Biochemist: The target is a DUF6088 family protein from Bacteroides: MGANSSYKAMYDIVEHAKEGTIFIPDDFTTCGTPDAVRSGLSRLCRNGKLCRFAKGIYYIPTYDKWDGTQREPSLDAIALKIAQRDNARVIPTGAYALNKLGLSTQSGGKE

The starting minibinder is: MPITIKIKNVYIETANGETWLIVEAETEVGEMIAEYRLPAEDDEEFTEEELREFLRILLLLIRLFVRQLQQQ

Predicted structure:
Amino acid sequence: MGANSSYKAMYDIVEHAKEGTIFIPDDFTTCGTPDAVRSGLSRLCRNGKLCRFAKGIYYIPTYDKWDGTQREPSLDAIALKIAQRDNARVIPTGAYALNKLGLSTQSGGKE
Amino acid sequence: MPITIKIKNVYIETANGETWLIVEAETEVGEMIAEYRLPAEDDEEFTEEELREFLRILLLLIRLFVRQLQQQ
């Protein structure tokens, strides 16, 4: 039931986006649960509206006007998208060993 | 302009319901960590191909970061 409403909301977002737009699941959190979003992305891929670049990274395919071949987004564009969404970051480390020891002992519990 | 990156460690860390792919690297400007937050859907393992793709992306992020620091 909710998966159909989620799919339609996601479909509308994708339809209003430019060709070549890169999406990650976090772009659709307003559309439904994580499971509904995952199912919707799979359905959009089956319908040809999106292509999966890798696990959790999708894009609207663009096609060469002359021969119809599909273009993939550049790695630069994907990296920028991921970094802008706080799904990836680069952290310089000077006290690397001390921080690793602290992180190793702090895994676990919910708040 | 090639940037040398030495991978020191690659691992997955899970805490508070979030799962992260971690690359620890040494570069010309120092040591750094690149992190990617995986979708919080299940505990499914990454395939070797998926890890290779994400590693490639994380190494690119490190390279871009180093380039920006060197231009200061």

How does it sit?

Structural biologist: Its third strand pairs backbone to backbone with target N87, R89, I91 and T93, while its helix lies across target A54, I57, L75, A79 and V90. The structures and binding changes here are all computed, with no confirmation by measurement.

Biochemist: The first candidate has E35R and F65Y. Binder E35 forms a salt bridge with target R89, and binder F65 rests on target V90 and P92. What happens to the interaction?

Structural biologist: It is predicted to hold, so the starting design stays. Tyrosine keeps the ring's contacts. Arginine faces a like charge but retains the backbone pairing, which may matter more.

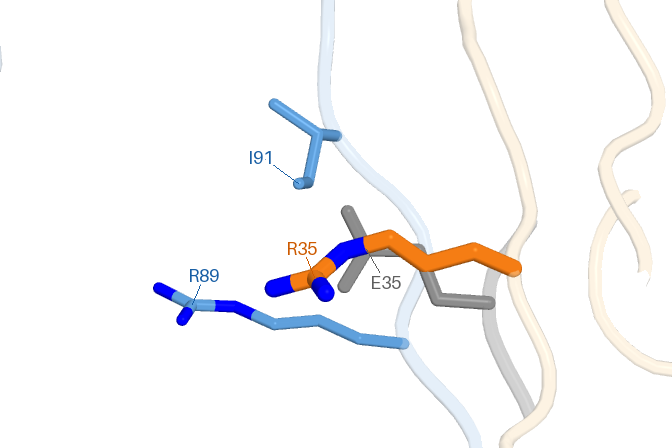
E35R beside target R89 and I91, with the old side chain gray, the new one orange and target residues blue. Throughout, dashed lines are the polar contacts of just the one model drawn; the description keeps to bonds found in a majority of the models.

Biochemist: Binder E31 pairs with target T93, and binder E41 grazes target P25, P34 and R38. Does E31D with E41D strengthen, weaken or preserve binding?

Structural biologist: Preserves it, by this estimate, and neither is kept. Binder D31 adds a hydrogen bond to target T93, while binder D41 sits near the like charge of target D35, possibly offsetting it.

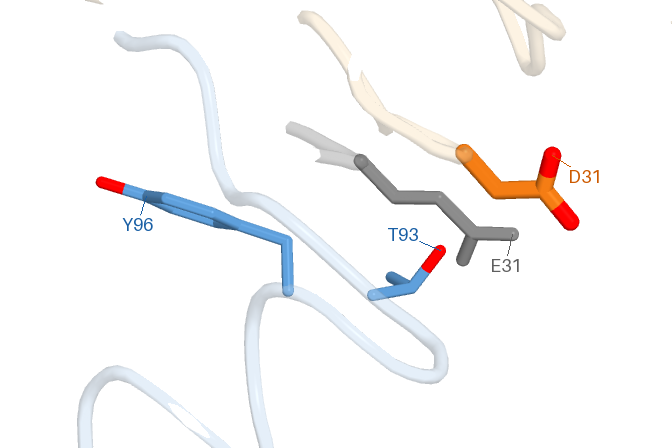
E31D beside target T93 and Y96.

Biochemist: Does P39Y, at a loop proline touching target P25, hurt or help?

Structural biologist: Neither, in the prediction, so proline stays. Tyrosine also reaches target G56, apparently to little effect.

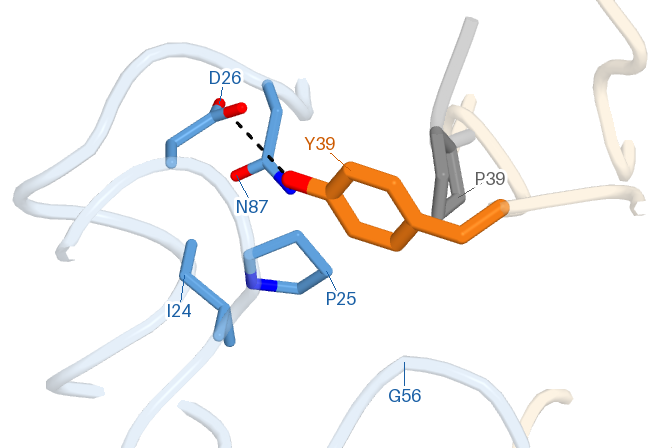
P39Y among target P25, D26, G56 and N87.

Biochemist: Binder N16 has no steady target contact, and binder F54 lies against target A54 and I57. Is the effect of N16G with F54Y positive, negative or null?

Structural biologist: Null, as computed, and both are left behind. The tyrosine hydrogen-bonds to target K55's backbone, but binder E50 stops packing against that lysine, perhaps an even trade.

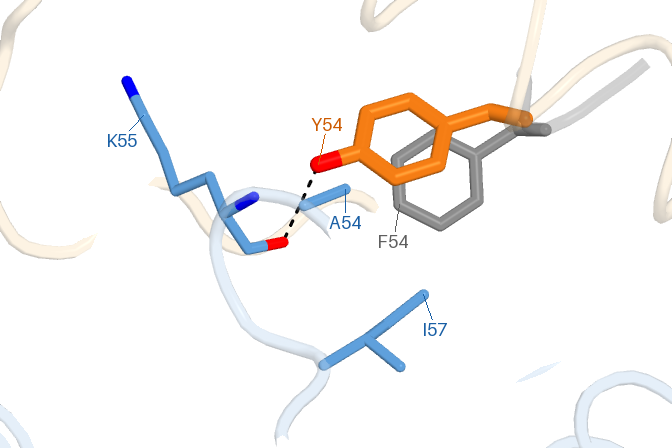
F54Y beside target A54, K55 and I57.

Biochemist: How does predicted affinity change with E13Q, at a first-strand position without steady target contact?

Structural biologist: Predicted affinity holds steady, and glutamate stays. The binder shifts on the target, but glutamine finds no lasting partner either.

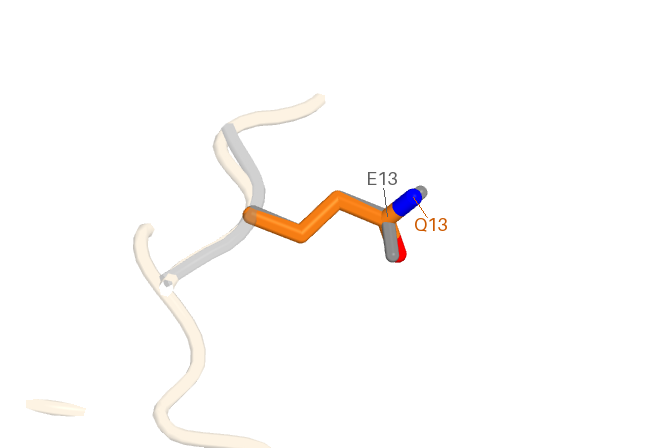
E13Q, with the old binder laid onto the new pose and no target residue close enough to draw.

Biochemist: Suppose I claim that E31D with L64R makes a better binder. Binder E31 pairs with target T93, and the leucine makes no consistent contact. Do you agree?

Structural biologist: I agree, it is predicted to bind better and becomes the best design so far. Binder R64 forms a salt bridge with target D76 and leans on target L80. The aspartate adds its bond to target T93, and binder E41 bonds to target Y58. The new charge pair seems the likeliest cause, though L64R is not isolated.

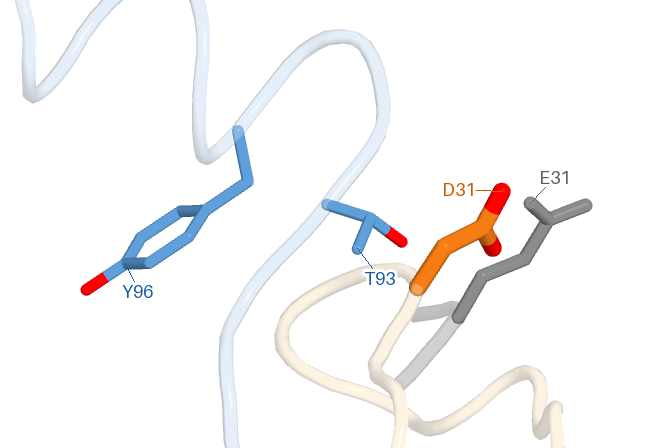
E31D next to target T93 and Y96.

Biochemist: Binder D31 now bonds to target T93, and binder E50 touches target K55 and bonds to its backbone. What do D31E and E50K do to the interaction?

Structural biologist: They are predicted to loosen it greatly, and are dropped. No reliable arrangement emerges, so new contacts are unknown. Lysine near target R52 and K55 plausibly brings repulsion, but the reversion could contribute.

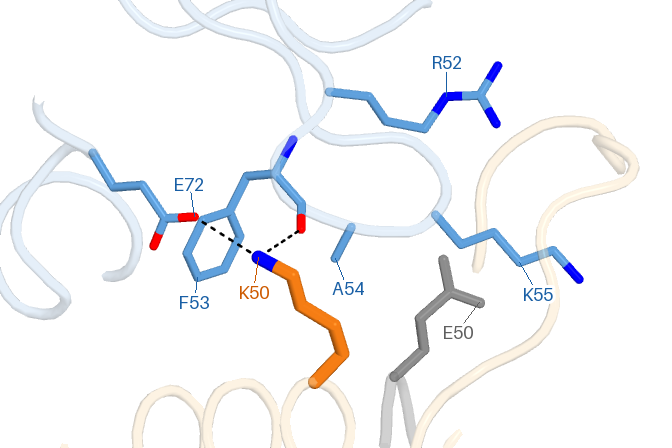
E50K among target R52, K55 and E72.

Biochemist: Binder R37 contacts target N87 and pairs with target D26's charge, while binder F54 covers target A54 and I57. Your estimate for R37K with F54Y?

Structural biologist: Binding is preserved, by this estimate, and neither is adopted. Tyrosine again bonds to target K55's backbone, but the salt bridge to target D26 disappears, which may cancel any gain.

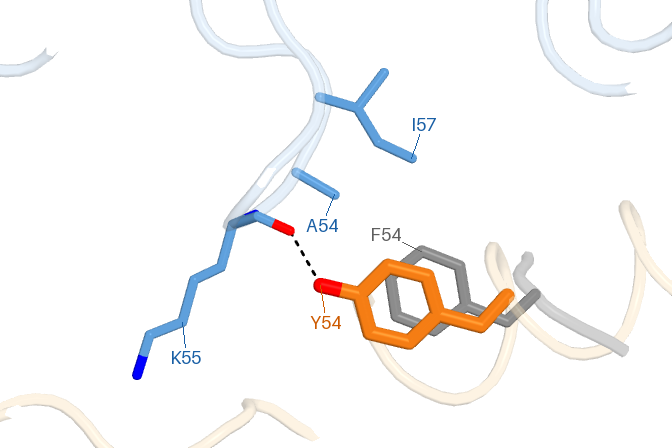
F54Y next to target A54, K55 and I57.

Biochemist: Binder E53 only brushes target F53 and L75, and binder L60 touches target L75. Do E53N and L60T hurt or help?

Structural biologist: They help, in the prediction, and both carry forward. Asparagine lies against target F53 and bonds to its backbone, while threonine meets target L75, D76 and A79. Binder R56 gains a salt bridge to target E72, though binder R37 loses its own. Shorter side chains may let the helix settle closer.

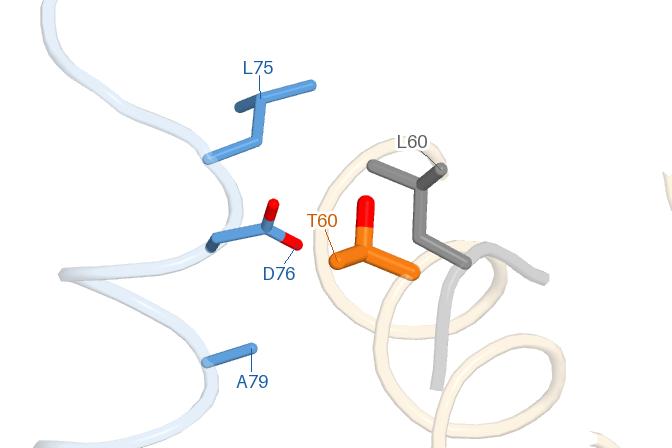
L60T beside target L75, D76 and A79.

Biochemist: Binder F54 now touches target A54 and K55. Is F54Y alone positive, negative or null?

Structural biologist: Positive, as computed, so it joins the best design so far. The ring sits on target A54 and I57, and the hydrogen bond to target K55's backbone probably helps. That bond also appears in the earlier neutral candidates, so its value seems to depend on the accompanying substitutions.

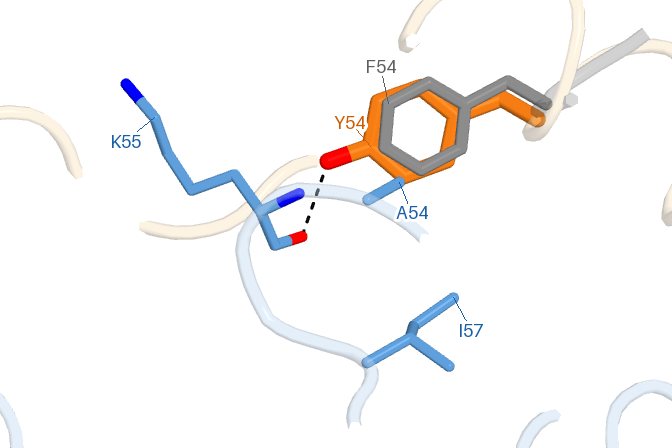
F54Y with target A54, K55 and I57.

Biochemist: Binder E35 pairs with target R89 by backbone and charge, and binder E44's backbone bonds to target K55. How does affinity respond to E35W with E44D?

Structural biologist: Predicted affinity falls sharply, so both glutamates stay. The backbone bonds survive and tryptophan lies across target R89 and I91. The salt bridge goes, but that is tolerated in the E35R candidate, so the contacts don't explain this fall.

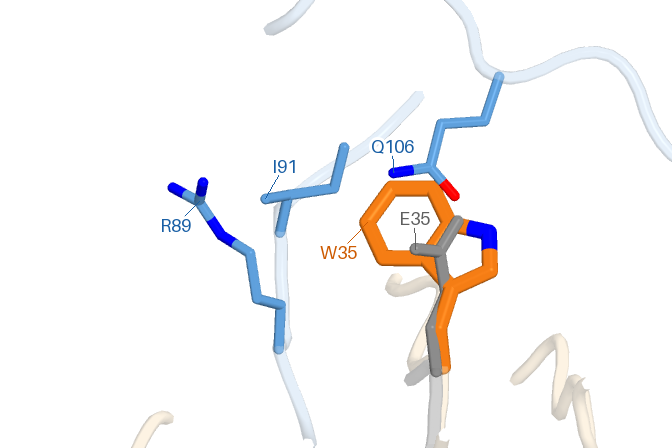
E35W beside target R89, I91 and Q106.

Biochemist: Binder M32 touches target V90, and binder Q68 has no steady partner. Would you agree that M32Y with Q68N binds better?

Structural biologist: I disagree; it is predicted to be about equal and isn't kept. Tyrosine extends to target P92 and asparagine stays unengaged, so extra contact here seems to add little.

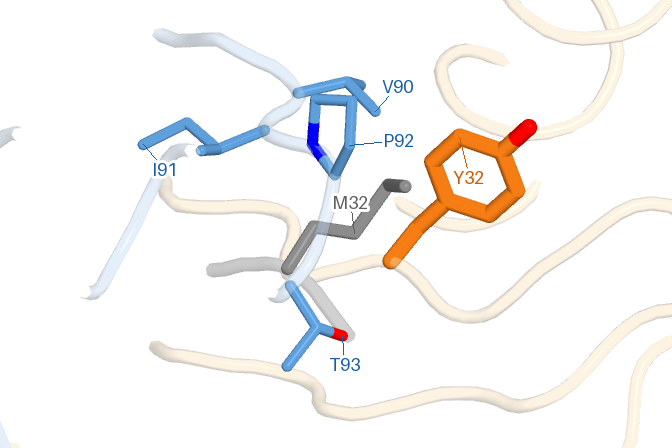
M32Y beside target V90, I91, P92 and T93.

Biochemist: What does E44Q alone do, where the binder's loop backbone bonds to target K55?

Structural biologist: It loosens the modelled interaction and is discarded. Glutamine hardly reaches that lysine, which bonds to binder E45 instead. Losing negative charge near a basic patch may be the cost in this setting.

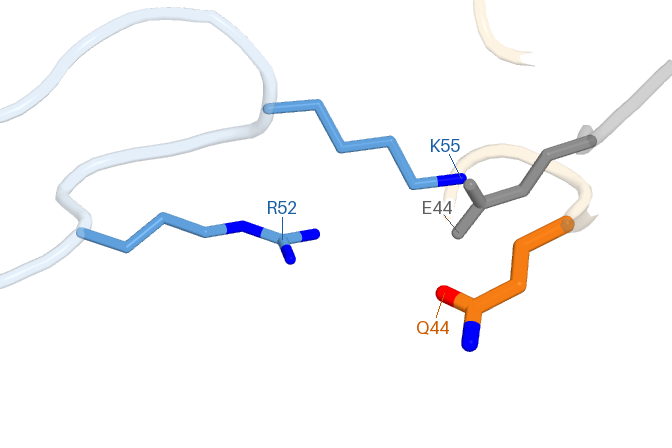
E44Q beside target R52 and K55.

Biochemist: Binder D31 pairs with target T93, and binder Y36 rests on target I82 and N87. Does D31N with Y36R strengthen, weaken or preserve binding?

Structural biologist: Weakens it, by this estimate, so neither stays. Asparagine keeps the pairing. Arginine contacts target I57, I82 and A88, while binder Y54 loses target I57. A charge in this nonpolar patch may be unfavorable, though the substitutions aren't separated.

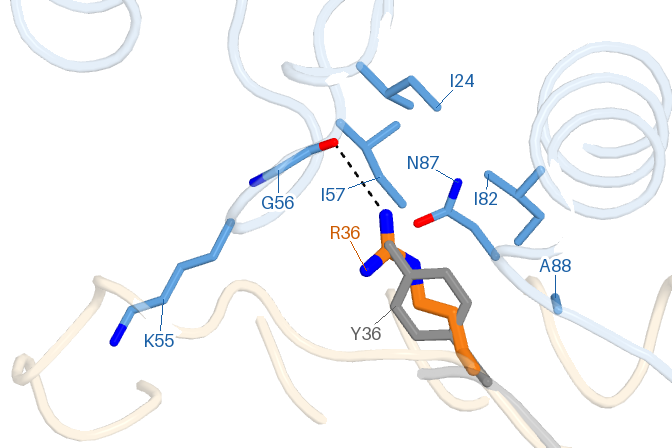
Y36R among target I57, I82, N87 and A88.

Biochemist: Do Y36L and E50D hurt or help? The tyrosine touches target I82 and N87, and the glutamate engages target R52, A54 and K55.

Structural biologist: They are predicted to help, and both are kept. Leucine only skims the target, while aspartate retains the glutamate's contacts, including the salt bridge to target R52. Binder D42 gains a salt bridge to target R38, so the smaller residues may let the loop reseat.

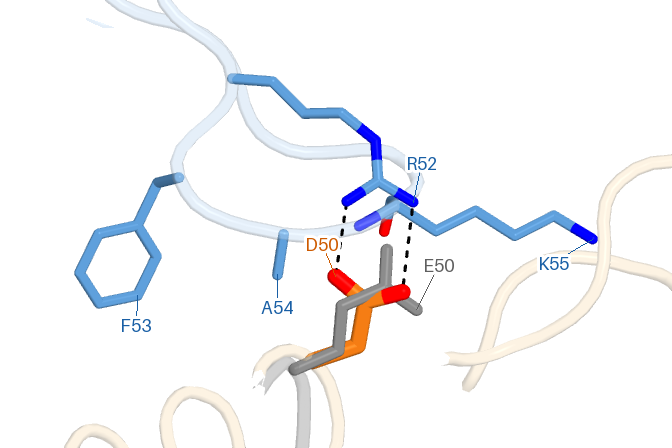
E50D beside target R52, F53, A54 and K55.

Biochemist: Binder E35 has its salt bridge to target R89, and binder E44 now engages target R52 and K55. Is E35M with E44L positive, negative or null?

Structural biologist: Null, as computed, so the best design so far stands. Methionine keeps the backbone pairing, leucine has no steady contact, and salt bridges vanish from both positions and from binder D42. The contacts don't explain that tolerance, which cautions against calling binder E44's charge essential.

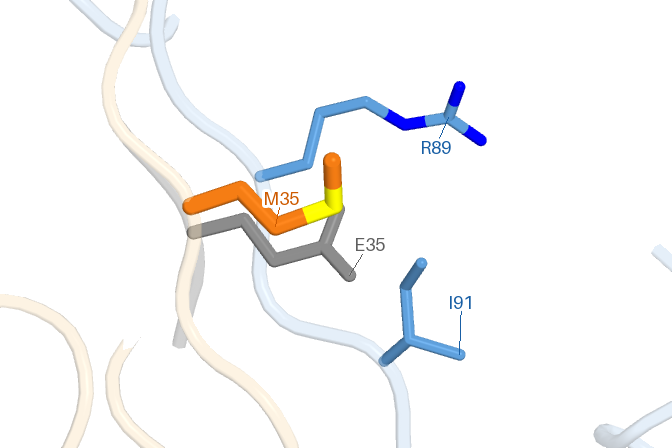
E35M beside target R89 and I91.

Biochemist: Which design comes out best overall?

Structural biologist: The one carrying E31D, Y36L, E50D, E53N, F54Y, L60T and L64R. It has a confidently modelled interface and is predicted to bind far better than the start: MPITIKIKNVYIETANGETWLIVEAETEVGDMIAELRLPAEDDEEFTEEDLRNYLRILLTLIRRFVRQLQQQ

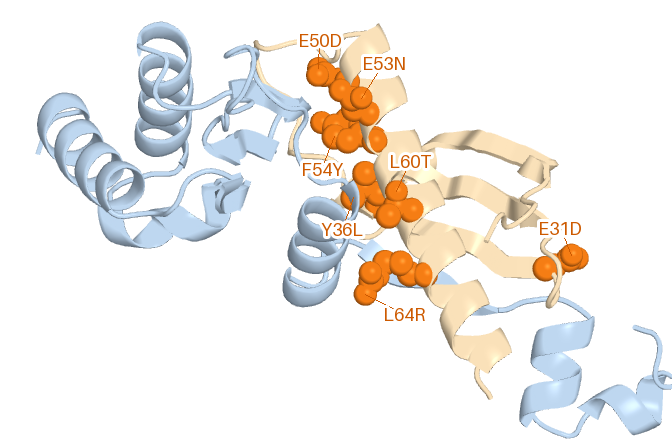
The final complex, with the target pale blue, the binder pale orange and side chains that differ from the start as orange spheres.

Biochemist: What does this target want from a binder?

Structural biologist: The predictions favor a strand whose backbone, at binder positions 31, 33, 35 and 37, pairs with target T93, I91, R89 and N87. Alongside it, nonpolar binder I57, L61 and F65 cover the surface around target A79 and V90.

On the helix, they favor side chains that combine packing with polar chemistry: aspartate at 50 for target R52, asparagine at 53 and tyrosine at 54 for the target backbone, compact threonine at 60, and arginine at 64 for target D76. Only the tyrosine's benefit is isolated. An acidic loop, with binder D42 and E44, suits target R38, R52 and K55, although its salt bridges can be dispensable.

They disfavor glutamine at binder position 44. Lysine at 50, arginine at 36 and tryptophan at 35 also look worth avoiding, though each appears only alongside another substitution.